# Minibinder designs against riboflavin kinase

The target was riboflavin kinase from Candidatus Ornithospirochaeta.

Target sequence: MQYISVLTGKVIHGKGLGRTVGMPTANLQPARGSEIPPQGVYASLVHIKDGVYIGVTNIGERPTVDNDSRFTIETNINSFDKDIYGETMTLTILYFLRPIKKMKSLKEVKEQVDKDMAKAIALISQEKISQ

Starting binder: MKINLKDFTKKDIRELKRIMRKIASTPATSEEMRKLNKELFKKIDAVIEKNGLEPSLKQLAKAMKILTEAMEEE

Here is the predicted structure of the unmutated complex.
Amino acid sequence: MQYISVLTGKVIHGKGLGRTVGMPTANLQPARGSEIPPQGVYASLVHIKDGVYIGVTNIGERPTVDNDSRFTIETNINSFDKDIYGETMTLTILYFLRPIKKMKSLKEVKEQVDKDMAKAIALISQEKISQ
Amino acid sequence: MKINLKDFTKKDIRELKRIMRKIASTPATSEEMRKLNKELFKKIDAVIEKNGLEPSLKQLAKAMKILTEAMEEE
């Protein structure tokens, strides 16, 4: 299976809208020195504990007052409702799905996340995951 | 040196936006999606190279931010 990037780190609490609308979301604090993919929305595989799940990963960048950009790595995990704060999570970033866009409402956010997840499931289910 | 908006021609922006819209709007097979992803990133790297810069994840990330902002303008 081809992939764009692999990210590993601890699950932290974030500022994403996913929790507000009842969608399961995990924010990743990546290991120091990690190479972060460009901002965008991606289909991903999520390794957490001893499970593997389909995910939609949102990578955002925001300017800071110092010369470094801050980034956020938020993943909605398909069929997952456990609290995993502080656990180690590994993301295999598979497909760029779309650029980040501003949403006008929480309803619009939920609708877009549902579309993204359906697309991620369709793409990943077509892959012959051998090995 | 970093890539910035002036390093993209109008044709570059138009072509890259078309590819990004195609990726975002069309239900695709995994094969089609892989091809579109490769095409997008390859074309961004080509813009970086023709402006005398070496492709890197930092340059790609900056270019994607430029393109994302261009997609928001309408």

All structures and binding effects here are computed rather than measured, and may be mistaken.

## Design 1: K65Q

K65Q made the binder less likely to bind, by the model. In helix 3, the lysine had grazed target Q39 and P63, while glutamine grazed Q39 and E61. Losing a positive charge near that glutamate may have mattered. The starting binder remained the running best.

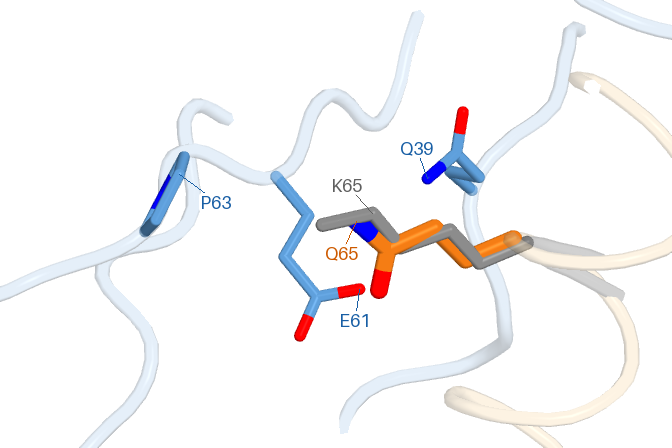
K65Q near target Q39, E61 and P63, with the old side chain gray, the new one orange and target residues blue. In every panel, a dashed line is a polar contact in that particular model; the text follows the consensus of the predictions, so the two can differ.

## Design 2: E74Q

The predicted effect of E74Q was positive, and it became the running best. Neither side chain at the binder's C-terminus held a steady target contact. Elsewhere, binder A24 gained a backbone hydrogen bond to target K119, and binder M20 lost its packing against target F96. These distant shifts offered no clear explanation.

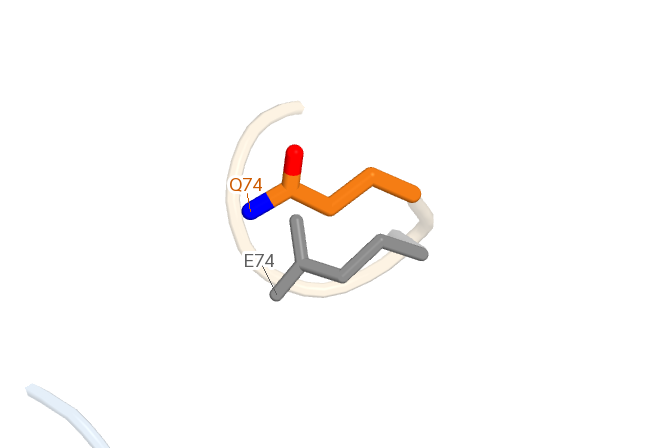
E74Q, with no target residue near enough to draw.

## Design 3: K65S

With K65S, computed binding went down, so lysine stayed. In the running best it lay against target Q39 and E61, which the short serine only brushed, although binder M20 regained target F96. Both replacements at position 65 removed length and positive charge, so either could have contributed.

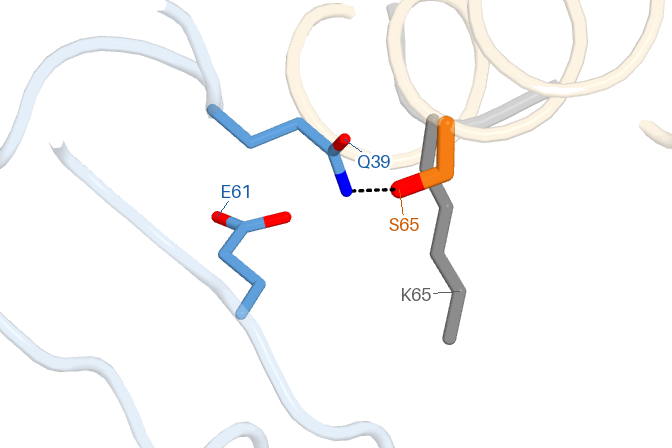
K65S beside target Q39 and E61.

## Design 4: M20Q

M20Q had a strongly negative predicted effect and was dropped. This helix 1 methionine had no steady target contact in the running best, and glutamine only skimmed target F96 and P99. Methionine had packed on both in the starting binder, suggesting a greasy site unsuited to a polar amide.

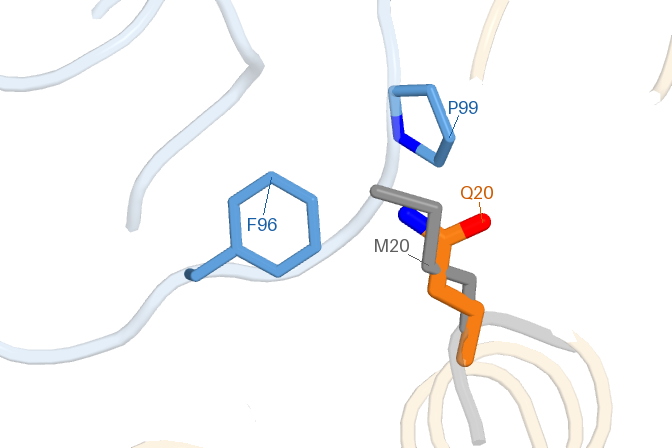
M20Q with target F96 and P99.

## Design 5: L57V

Computed binding fell with L57V, and the running best was unchanged. Leucine and valine both rested against target E35 from helix 3, so the contacts did not explain the difference. Valine's shorter reach and weaker helix preference were possible causes.

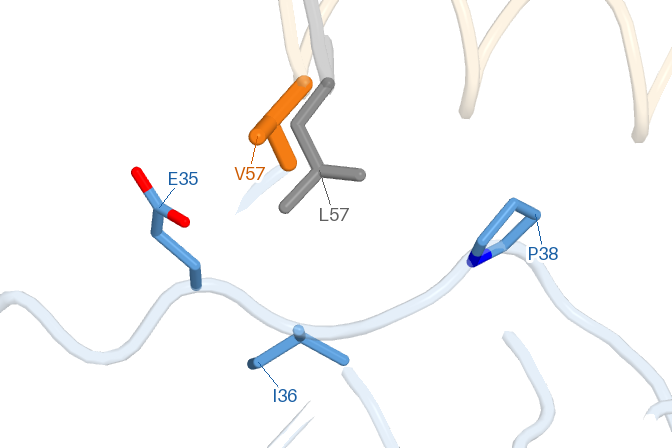
L57V near target E35, I36 and P38.

## Design 6: T29Y

The model rated T29Y less likely to bind, and it was set aside. Like threonine, the tyrosine in this binder loop made only glancing contact with target L123 and Q126. Binder A28 gained packing on target A122 and L123 and a backbone hydrogen bond to Q126, leaving the decline unexplained by contacts.

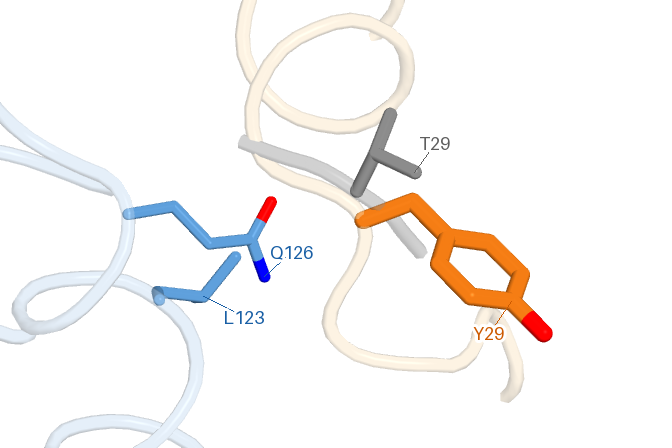
T29Y beside target L123 and Q126.

## Design 7: M33F

M33F sent computed binding sharply down and was not kept. From helix 2, methionine had nestled against target Y95 and L123. With phenylalanine, the model could not place the binder confidently. A rigid ring may not have fitted where a flexible chain did.

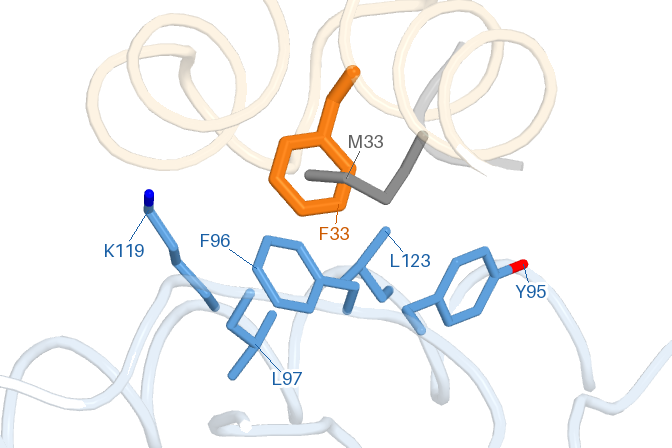
M33F among target Y95, F96, L97, K119 and L123.

## Design 8: T68V

For T68V, the predicted effect was negative, and threonine was retained. Valine preserved the helix 3 packing on target P99 but lacked the hydroxyl for threonine's hydrogen bond to target Q39. That loss plausibly outweighed new packing of binder S30, F41 and A61 on target L123, I4 and P38, respectively.

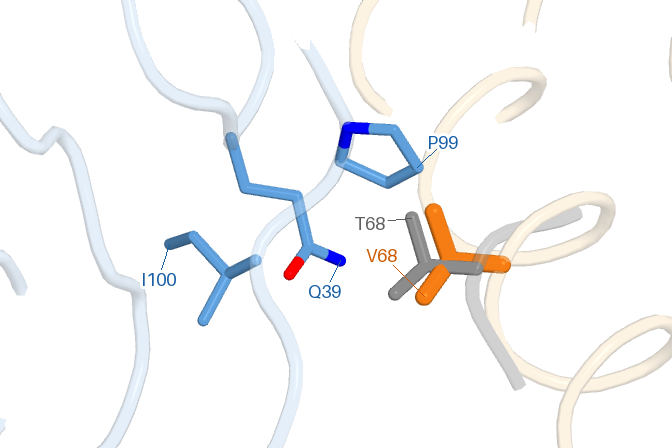
T68V with target Q39, P99 and I100.

## Design 9: L57M

L57M made the binder more likely to bind, by the model, and joined E74Q in the running best. Methionine lay against target E35, as leucine had. Given the valine result, a longer, more flexible chain may have suited this target loop, though the contact partner was unchanged.

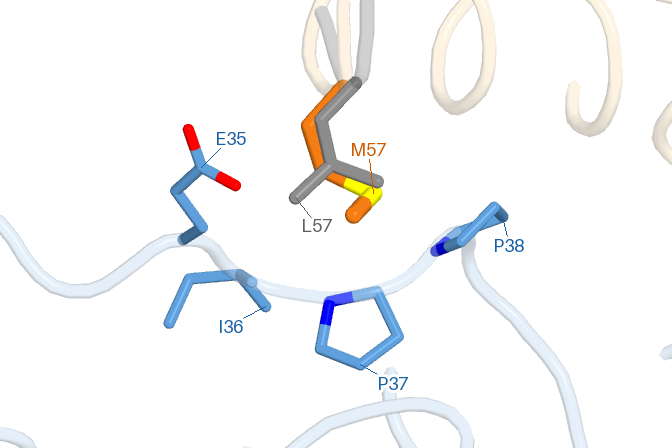
L57M near target E35, I36, P37 and P38.

## Design 10: R34H

Computed binding was about the same with R34H, which was not adopted. Histidine kept the helix 2 packing on target Q2 and Y95, but lost arginine's hydrogen bond to Y95 and replaced its salt bridge to target E127 with a hydrogen bond. Binder S30 gained hydrogen bonds to Y95 and E127, perhaps compensating.

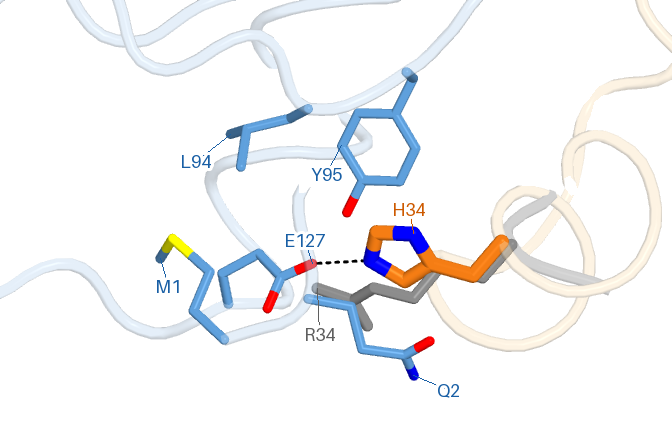
R34H among target M1, Q2, L94, Y95 and E127.

## Design 11: M33R

By the model, M33R was far less likely to bind, so methionine stayed. Its packing on target Y95 and L123 gave way to a complex with no reliable predicted arrangement. Arginine would have brought charge into a hydrophobic site near target K119. Like phenylalanine, it may also have been too bulky.

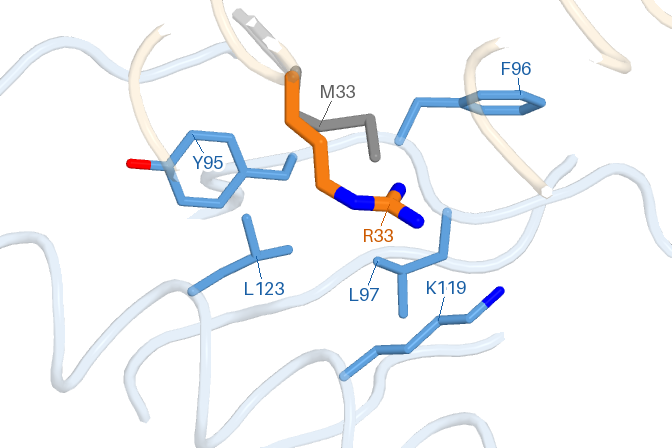
M33R among target Y95, F96, L97, K119 and L123.

## Design 12: M64E

The predicted effect of M64E was strongly negative, and the change was discarded. In helix 3, methionine had spanned target P38 and F96, whereas glutamate kept only P38. Losing the aromatic contact and placing a carboxylate against a nonpolar surface probably both hurt.

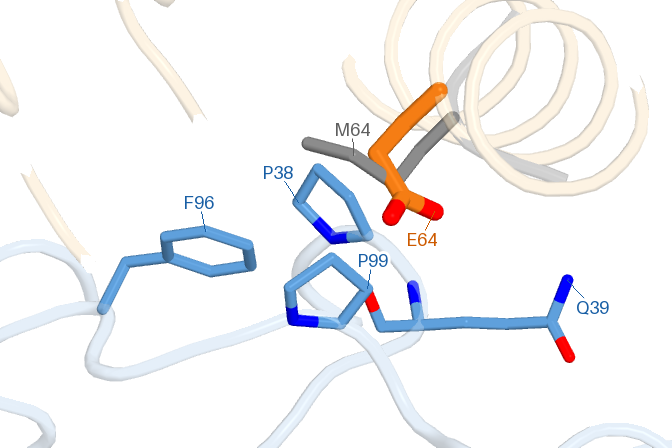
M64E with target P38, Q39, F96 and P99.

## Design 13: S25Q

S25Q left computed binding roughly level and was not carried forward. Serine in this binder loop had only brushed target K119. Q25 made a backbone hydrogen bond to K119 while binder T26 lost its own, so the interaction apparently just moved between neighbors.

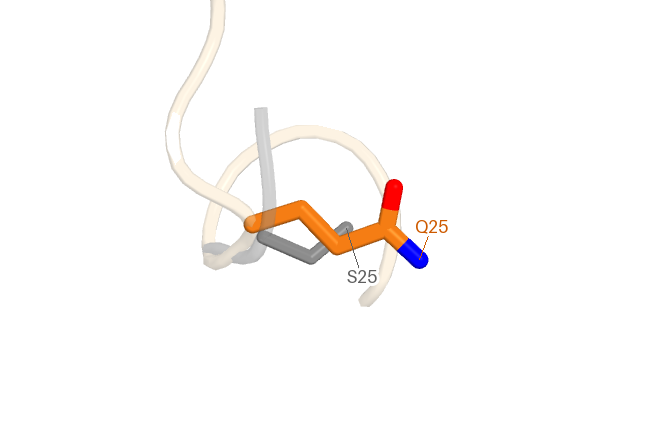
S25Q, with no target residue within drawing range.

## Design 14: A24G

With A24G, the predicted effect was about neutral, and alanine stayed. The helix 1 alanine had made a backbone hydrogen bond to target K119, while glycine only lightly touched L97 and K119. That particular bond therefore seemed dispensable.

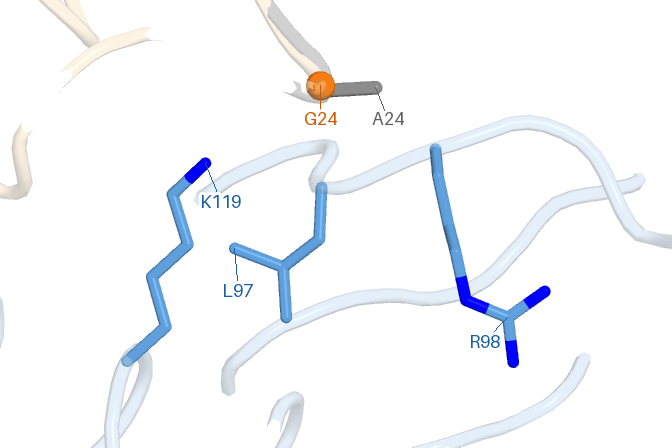
A24G near target L97, R98 and K119.

## Design 15: F41M

F41M lowered computed binding and was left out. From helix 2, phenylalanine had covered target I4 and F96, but methionine reached only I4. The broad ring was probably better at bridging these hydrophobic strand residues.

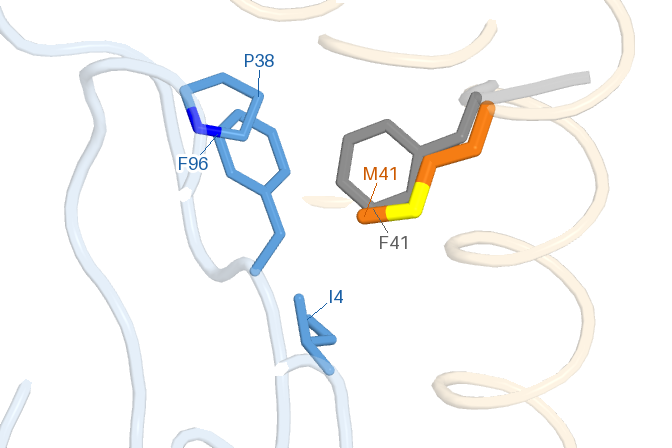
F41M with target I4, P38 and F96.

## Design 16: A61R

Computed binding went up with A61R, which entered the running best. The helix 3 alanine had packed only on target P38. Arginine kept that contact, extended over target P37 and F71, and hydrogen-bonded to the backbone of target I36. Its long stem and polar tip seemed suited to a loop offering both proline rings and exposed backbone.

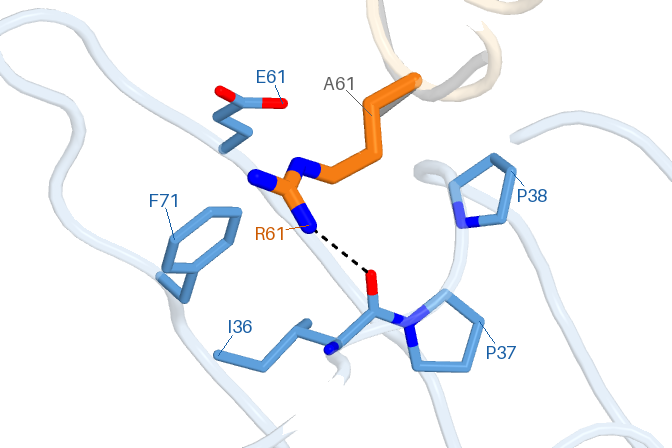
A61R among target I36, P37, P38, E61 and F71.

## E74Q + L57M + A61R

The overall best design carried E74Q + L57M + A61R. By the model, it was far more likely to bind than the starting binder, and its interface was predicted with confidence.

Final binder: MKINLKDFTKKDIRELKRIMRKIASTPATSEEMRKLNKELFKKIDAVIEKNGLEPSMKQLRKAMKILTEAMEEQ

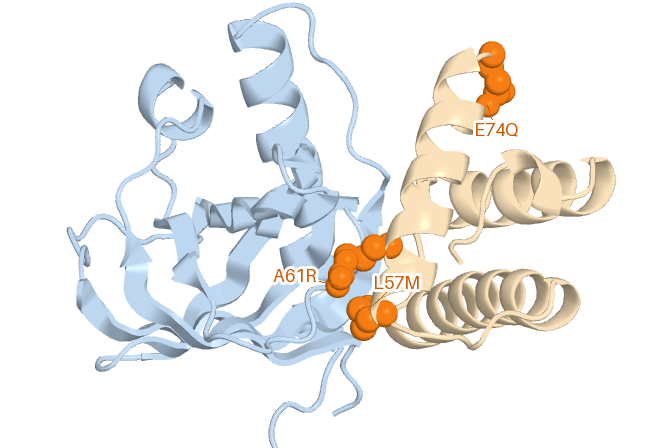
The whole final complex, with the target pale blue, the binder pale orange and side chains that differ from the start shown as orange spheres.

## What the target wants

The predictions favored hydrophobic cover around target F96, supplied in the final design by binder M20, I23, L40 and M64. Binder N37 added a hydrogen bond to the F96 backbone, though I23, N37 and L40 were never varied. Methionine was preferred at binder position 33, against target Y95 and L123, and phenylalanine at 41, against target I4.

Along target E35 to Q39, the model favored long binder side chains: methionine at 57, arginine at 61 and lysine at 65. Threonine beat valine at 68, perhaps through its hydroxyl, although its bond to Q39 was absent from the final model. Binder positions 24, 25 and 34 tolerated the changes tried, and glutamine was favored at 74 for unclear reasons.

The changes to avoid most, by these predictions, were a polar amide at binder position 20, a negative charge at 64, and a bulky ring or arginine at 33. Shorter side chains at 57 and 65, tyrosine at 29 and loss of the ring at 41 were also disfavored.